Side-chain swaps in a minibinder against a Mesorhizobium Hpt domain-containing protein

The starting design was an 83-residue minibinder that laid its first and fourth helices across a helical face of an Hpt domain-containing protein from Mesorhizobium. All structures and binding effects were computed with a model, not measured.

Target sequence: MISDPWNQIRKRFVERCRGDLHRLRESRSSGAYRDSAETLSVLVAIAHSLAGAGGTLGFPEISSRAVELESLLIEGKIDDRTSAALDQLIQAVETVSDRSD

Starting binder sequence: SKAKEYVRILRHMLYYMEKYQPERAKELLEEVEKNKGSAKKLKEIMREFRKILKEVKEKKEEDMDERDIDYFEDLQEILELED

This is the structural model for those sequences.
Amino acid sequence: MISDPWNQIRKRFVERCRGDLHRLRESRSSGAYRDSAETLSVLVAIAHSLAGAGGTLGFPEISSRAVELESLLIEGKIDDRTSAALDQLIQAVETVSDRSD
Amino acid sequence: SKAKEYVRILRHMLYYMEKYQPERAKELLEEVEKNKGSAKKLKEIMREFRKILKEVKEKKEEDMDERDIDYFEDLQEILELED
């Protein structure tokens, strides 16, 4: 009883969000993206992917928060604004990932 | 409105594509902006994007970010549904 292929695609996105949430939380807790170009690059890649996929699949808050975080990371301004943007993205992803649907 | 929905989808898909084919993504985005009121033209642009997506996947799979591979498969499925 699979009635809507868009919902299947959205469900796969939500499952990937659960993995992303774990990685975002670890990045926030460790702060390694402040000292490691490799770790920063990984965080930028996560943000870029969430911005595009979120917008395509109808998760606008994830998309907008991801764009904001990516922009700050690329500018190289790694400060309290970056931490706040990361917290906002985490919250947006949590909201989507905690739903039963 | 189908046209408004297609514009939203295409803008975000082309945001993804910019990483891999920036000049073609820019060209297609310009076509999207010219044709915002035409669902027919926007579907033609989606078909062109589908061809580009297939080419990127075939040529750059070893260079692609692992996260983008999963999303590109989802994008291909969406484009087939809308075709």

The binder's first helix ran mainly along the target stretch from His48 to Thr56, which is rich in small residues. Its fourth helix met target Pro5, Trp6 and Ile9 at one end and the charged target residues Arg12, Arg16 and Asp20 toward the other. Each variant was made from, and compared with, the best design so far, called the baseline.

The first variant changed binder Ile78, which rested against target Trp6 and Ile9, to Gln. The result was a large predicted loss. The model could not place the variant reliably, perhaps because a polar amide is a poor partner for these nonpolar side chains.

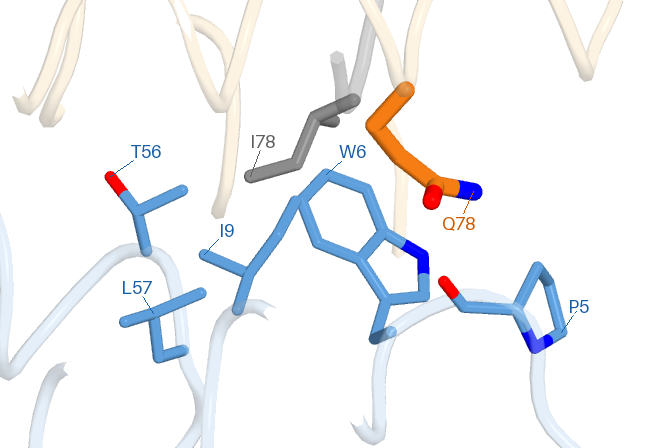
Binder Ile78 to Gln near target Trp6, Ile9 and Leu57, with the old side chain gray, the new one orange and target residues blue. In every panel, a dashed line is a polar contact in that particular model; the text counts only contacts that most of the models share.

Binder Asp74, which formed salt bridges with target Arg12 and Arg16 and touched target Ile9, was swapped to Gly. This variant ranked far worse and had no dependable binding geometry. Glycine offers nothing in place of the salt bridges and may also have loosened the helix.

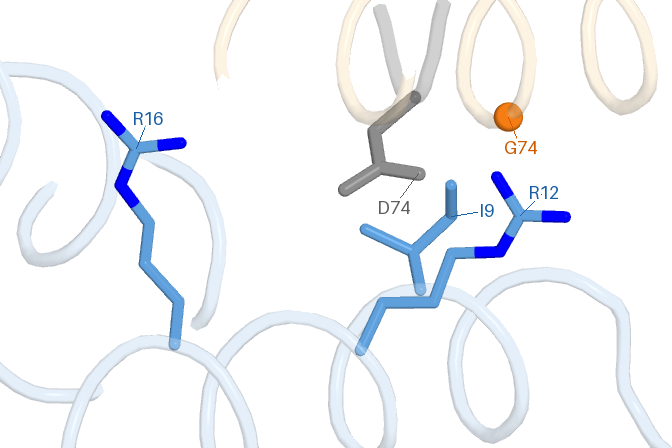
Binder Asp74 to Gly beside target Ile9, Arg12 and Arg16.

Next came binder Arg8 to Tyr, Tyr15 to Lys and Tyr71 to Ser. Arg8 had hydrogen-bonded to the backbone of target Gly55 and Thr56, Tyr15 had contacted target His48 and Ala51 and hydrogen-bonded to target Glu70, and Tyr71 had covered target Ala53. The combination was expected to reduce affinity sharply. Its placement was uncertain, and the loss could not be assigned to any one swap.

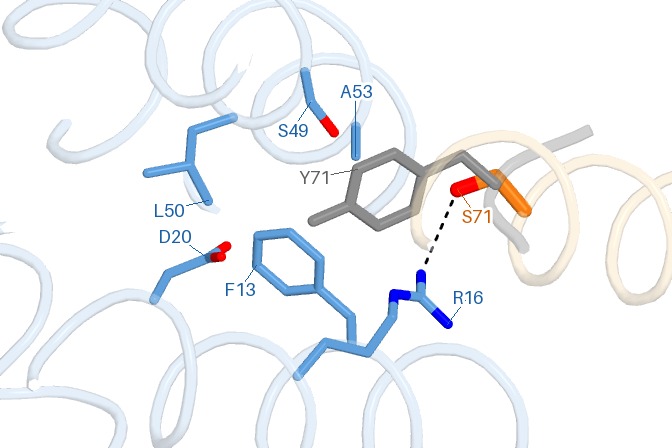
Binder Tyr71 to Ser near target Phe13, Arg16, Ser49 and Ala53.

Binder Glu82 to Gly removed a side chain that lay against target Trp6 and hydrogen-bonded to it. The variant ranked worse. No trustworthy complex emerged, suggesting that the tryptophan benefits from a side chain here.

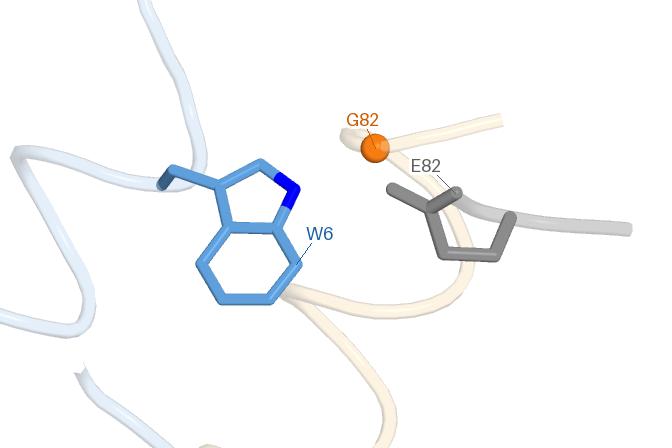
Binder Glu82 to Gly beside target Trp6, overlaid on the baseline pose.

Another variant combined binder Asp70 to Gln, Asp74 to Tyr and Glu82 to Phe. Asp70 had touched target Arg16, Asp74 had bridged target Arg12 and Arg16, and Glu82 had met target Trp6. The ranking was essentially unchanged, and the baseline was kept. Gln70 only grazed target Arg16, Tyr74 lay against target Ile9, Arg12 and Phe13 and hydrogen-bonded to the Arg12 backbone, and Phe82 covered target Trp6. New nonpolar contact may have offset the lost salt bridges.

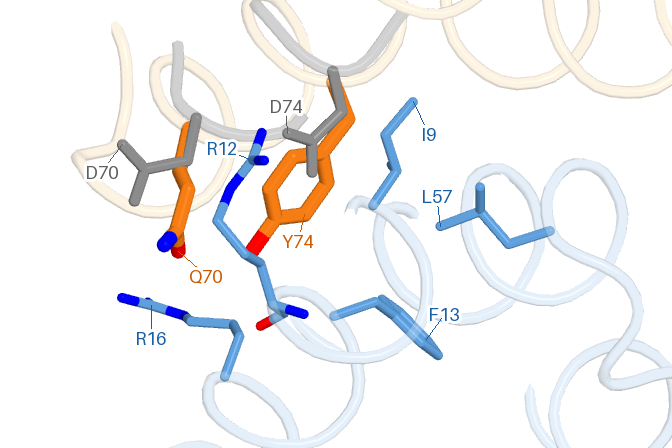
Binder Asp74 to Tyr and Asp70 to Gln near target Ile9, Arg12, Phe13 and Arg16.

Binder His12 to Phe, Ile78 to Leu and Glu82 to Asp were tried together. His12 had rested on target Gly55 and Thr56, while the other two adjoined target Trp6. A large predicted loss followed, with no well-defined docking. Two of the swaps were chemically mild, but all three altered shape, so any could have contributed.

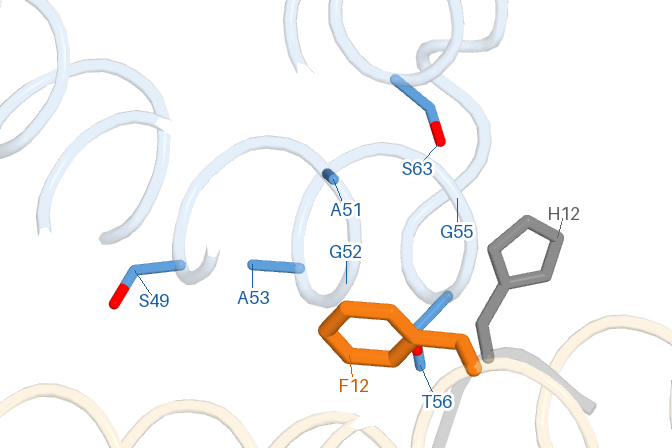
Binder His12 to Phe near target Gly52, Gly55 and Thr56, overlaid on the baseline pose.

In the first helix, binder Lys19, which touched target His48, was changed to Pro. This variant ranked far better and became the baseline. Pro19 kept the contact, and binder Asp65 gained a salt bridge with target Arg23. The rigid ring may have settled the backbone favorably, although the local contacts did not explain so large a gain.

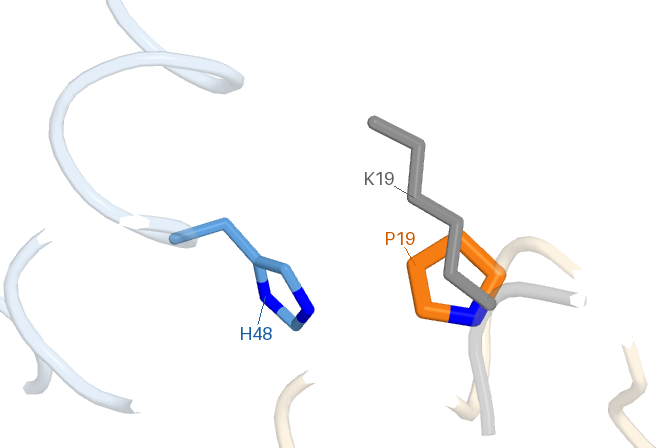
Binder Lys19 to Pro beside target His48.

Binder Met13 to Gln altered a residue lying against target Thr56. The swap was expected to reduce affinity greatly. Gln13 still reached the threonine, but binder Asp65 lost its bridge to target Arg23, and binder Asp68 lost a hydrogen bond to target Ser49. Reduced nonpolar bulk in this background may have shifted the helices.

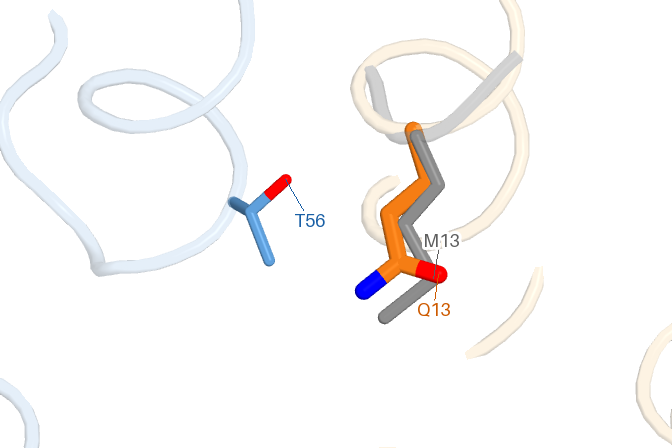
Binder Met13 to Gln beside target Thr56.

The next variant carried binder Met13 to Ser, Leu75 to Asp and Glu82 to Ile. Met13 had contacted target Thr56, Leu75 had brushed it, and Glu82 had hydrogen-bonded to target Trp6. It ranked far worse and could not be positioned with confidence. Stripping nonpolar side chains from around the threonine was a plausible cause, though not an isolated one.

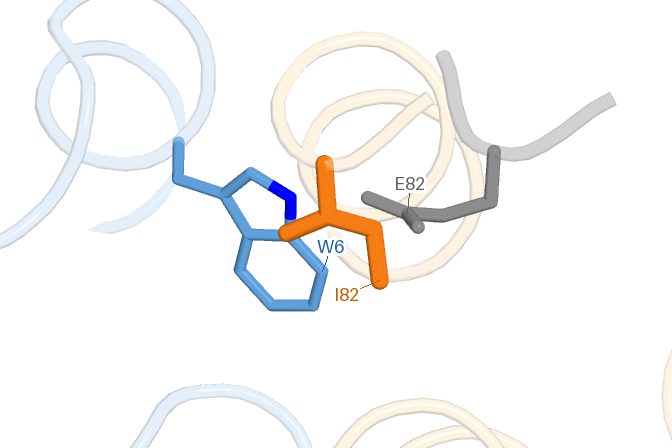
Binder Glu82 to Ile beside target Trp6, overlaid on the baseline pose.

Binder Tyr15 to His was combined with Arg67 to Lys and Asp68 to Gly. Tyr15 had engaged target His48, Ala51, Val67 and Glu70, Arg67 had touched target Asp20 and Ile46, and both Arg67 and Asp68 had hydrogen-bonded to target Ser49. The predicted loss was large. His15 retained only target His48, Lys67 moved to target Ala45, and Gly68 scarcely reached target Arg23. The loss of hydrogen bonds from both helices probably contributed.

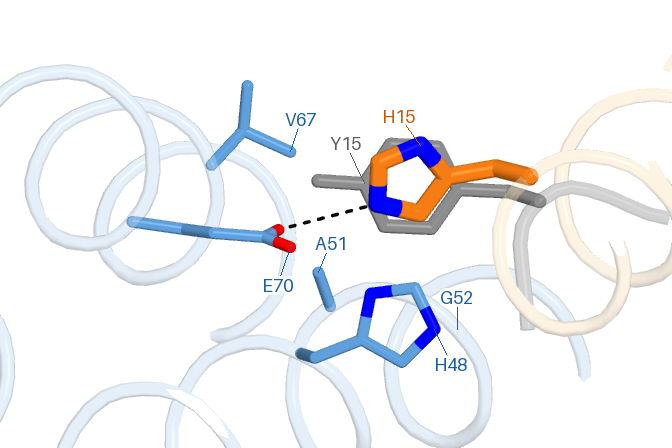
Binder Tyr15 to His near target His48, Ala51, Val67 and Glu70.

Binder Met13 to Gln then recurred alongside Asp70 to Glu and Leu75 to Phe. Met13 and, marginally, Leu75 had touched target Thr56, while Asp70 had lain against target Arg16. This set gave a predicted gain, and all three swaps were carried forward. Gln13 stayed on target Thr56, binder Glu70 formed a salt bridge with target Arg16, and Phe75 covered target Ala53 and Thr56. Since Gln13 alone had ranked far worse, the longer acid, the larger ring or both probably supplied the gain.

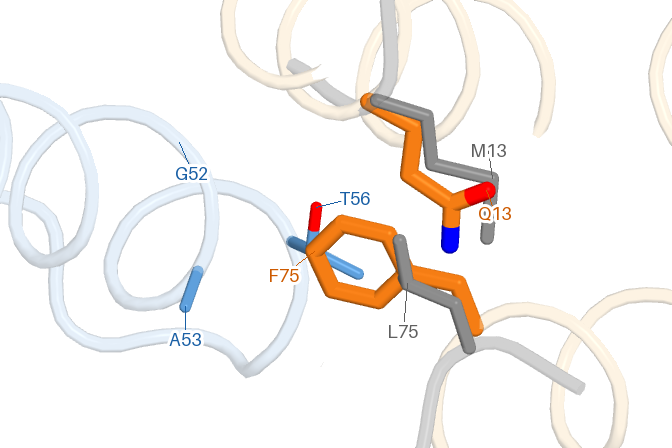
Binder Leu75 to Phe and Met13 to Gln near target Gly52, Ala53 and Thr56.

Binder His12, now lying over target Gly52, Gly55 and Thr56, was swapped to Leu. The variant ranked far below the baseline, and its binding mode was unresolved. Glycines leave the target backbone exposed, which may suit a branched hydrocarbon poorly.

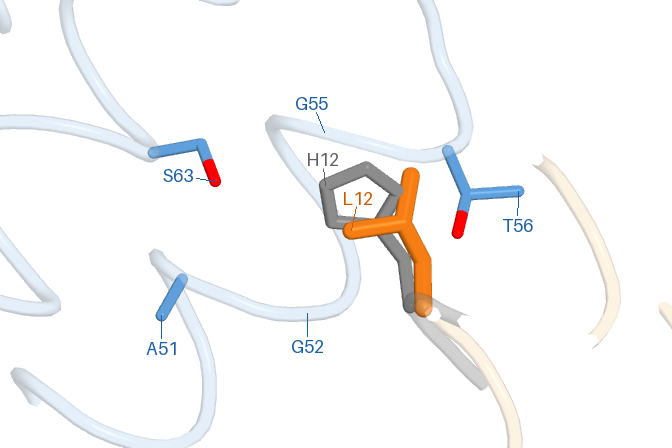
Binder His12 to Leu near target Gly52, Gly55 and Thr56.

Binder His12 to Asn replaced the same contact with target Gly52, Gly55 and Thr56. Predicted affinity stayed about level, so His12 was retained. Asn12 touched the same residues and hydrogen-bonded to the backbone of target Gly55, while binder Tyr16 lost contact with target Gly52. A flat, polar amide appeared able to stand in for the histidine ring.

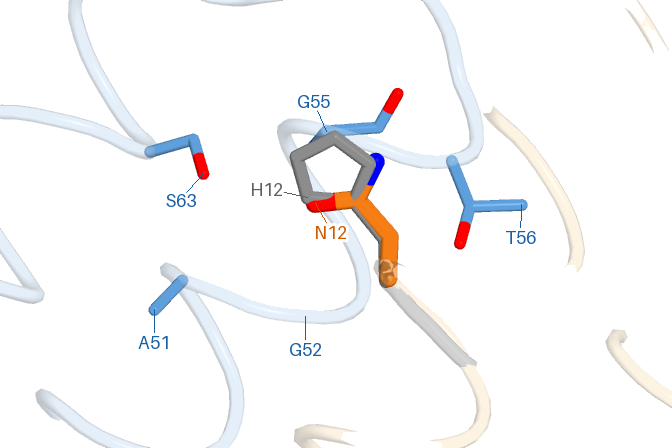
Binder His12 to Asn near target Gly52, Gly55 and Thr56.

Along the fourth helix, binder Arg67 to His, Asp74 to Glu and Leu81 to Phe were made together. Arg67 had paired with target Asp20 and Ser49, Asp74 had bridged target Arg12 and Arg16, and Leu81 had touched target Pro5. The model predicted a large loss and found no convincing arrangement. Altered reach may have disrupted the salt bridges, but the individual effects were not separable.

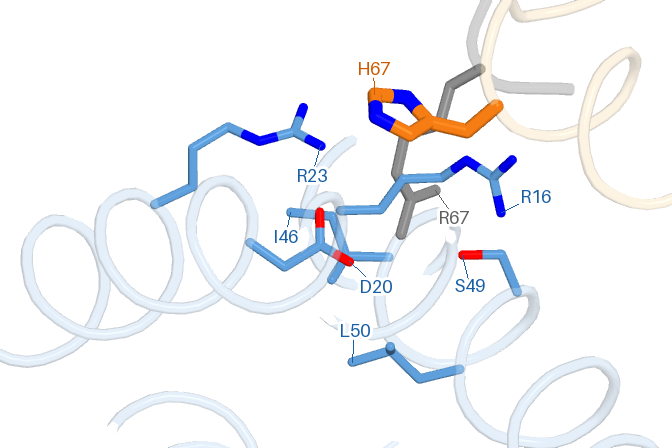
Binder Arg67 to His near target Asp20, Arg23 and Ser49, overlaid on the baseline pose.

Binder Tyr15 to Pro replaced the ring spanning target His48, Ala51, Val67 and Glu70. It was expected to reduce affinity substantially, and no reliable complex was obtained. Proline cannot match the reach or hydroxyl of tyrosine, and at this position it may also have distorted the helix.

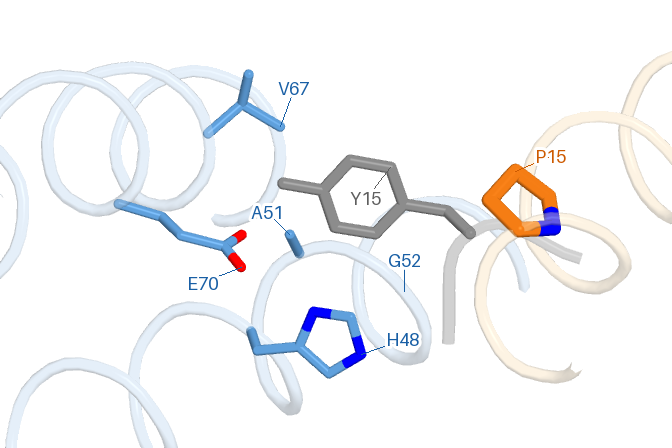
Binder Tyr15 to Pro near target His48, Ala51, Val67 and Glu70.

Binder Tyr71, which by now contacted target Phe13, Arg16, Ser49 and Ala53, was changed to Ile. The swap was expected to enhance affinity and entered the baseline. Ile71 touched only target Arg16, while binder Ile78 gained contact with target Leu57. The smaller side chain may have let the fourth helix seat more comfortably.

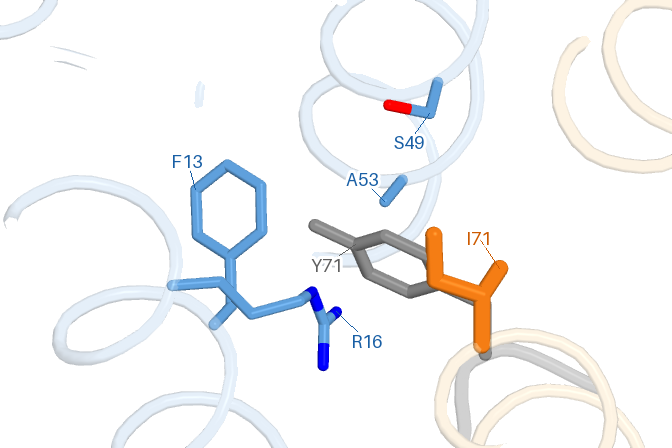
Binder Tyr71 to Ile near target Phe13, Arg16, Ser49 and Ala53.

Binder Glu77 to Leu exchanged an acid that touched target Ile9 and formed a salt bridge with target Arg12. There was no appreciable predicted change, and the swap was not kept. Leu77 preserved the contact with target Ile9, and binder Glu70 now touched target Arg12. The bridge seemed dispensable, possibly because binder Asp74 also served that arginine.

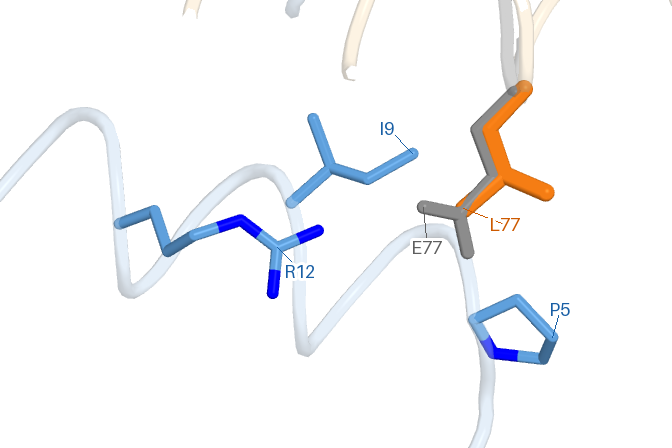
Binder Glu77 to Leu near target Pro5, Ile9 and Arg12.

A further variant joined binder Lys4 to Glu, Arg67 to Glu and Ile78 to Leu. Lys4 had no consistent target partner, Arg67 had engaged target Asp20 and Ser49, and Ile78 had nestled against target Trp6, Ile9 and Leu57. It ranked far worse, with its position left in doubt. Repulsion between Glu67 and target Asp20 was one possible cause, and the altered shape of Leu78 was another.

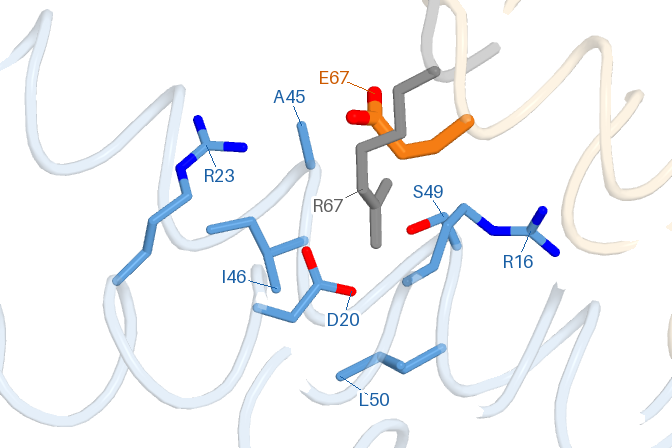
Binder Arg67 to Glu near target Asp20, Arg23 and Ser49, overlaid on the baseline pose.

Binder His12, still over target Gly52, Gly55 and Thr56, was swapped to Ile. The outcome was a large predicted loss without a credible docked structure. As with leucine, an aliphatic side chain seemed mismatched to this exposed backbone.

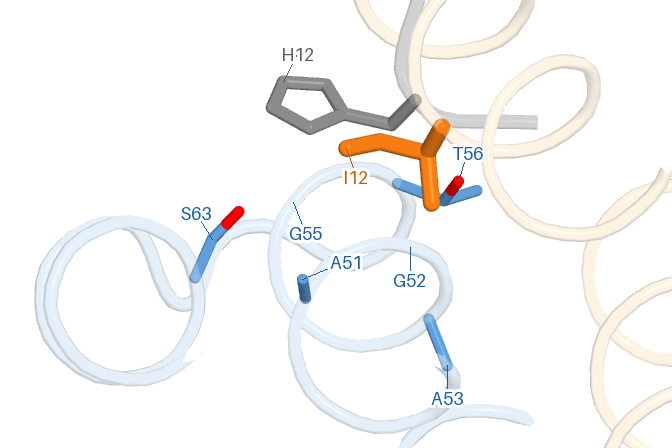
Binder His12 to Ile near target Gly52, Gly55 and Thr56, overlaid on the baseline pose.

The best design overall carried binder Met13 to Gln, Lys19 to Pro, Asp70 to Glu, Tyr71 to Ile and Leu75 to Phe. It ranked far better than the start, and its interface was predicted with confidence.

Final binder sequence: SKAKEYVRILRHQLYYMEPYQPERAKELLEEVEKNKGSAKKLKEIMREFRKILKEVKEKKEEDMDERDIEIFEDFQEILELED

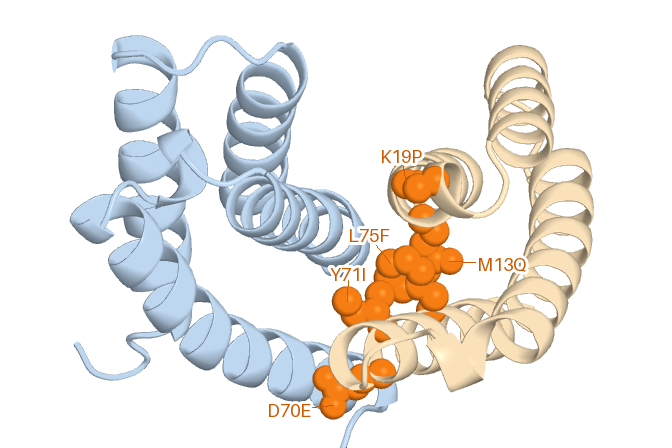
The final complex, with the target pale blue, the binder pale orange and side chains that differ from the start as orange spheres.

On the binder's first helix, the predictions favored Pro19 beside target His48, Tyr15 reaching target Glu70, and a flat, polar His or Asn at position 12 over the target's glycines. On the fourth helix, they favored Ile78 against target Trp6, Ile9 and Leu57, a side chain at 82 covering target Trp6, and Ile over Tyr at 71. Binder Asp74 suited target Arg12 and Arg16, although Tyr was tolerated in one combination, and the charge at binder position 77 was optional. Binder Glu70 facing target Arg16 and Phe75 over target Ala53 and Thr56 were favored as a set with Gln13. Support for keeping binder Arg67 near target Asp20 came only from combined swaps.

The predictions argued against Leu or Ile at binder position 12, Pro at 15, Gly at 74 or 82, Gln at 78, and Gln at 13 without its accompanying swaps.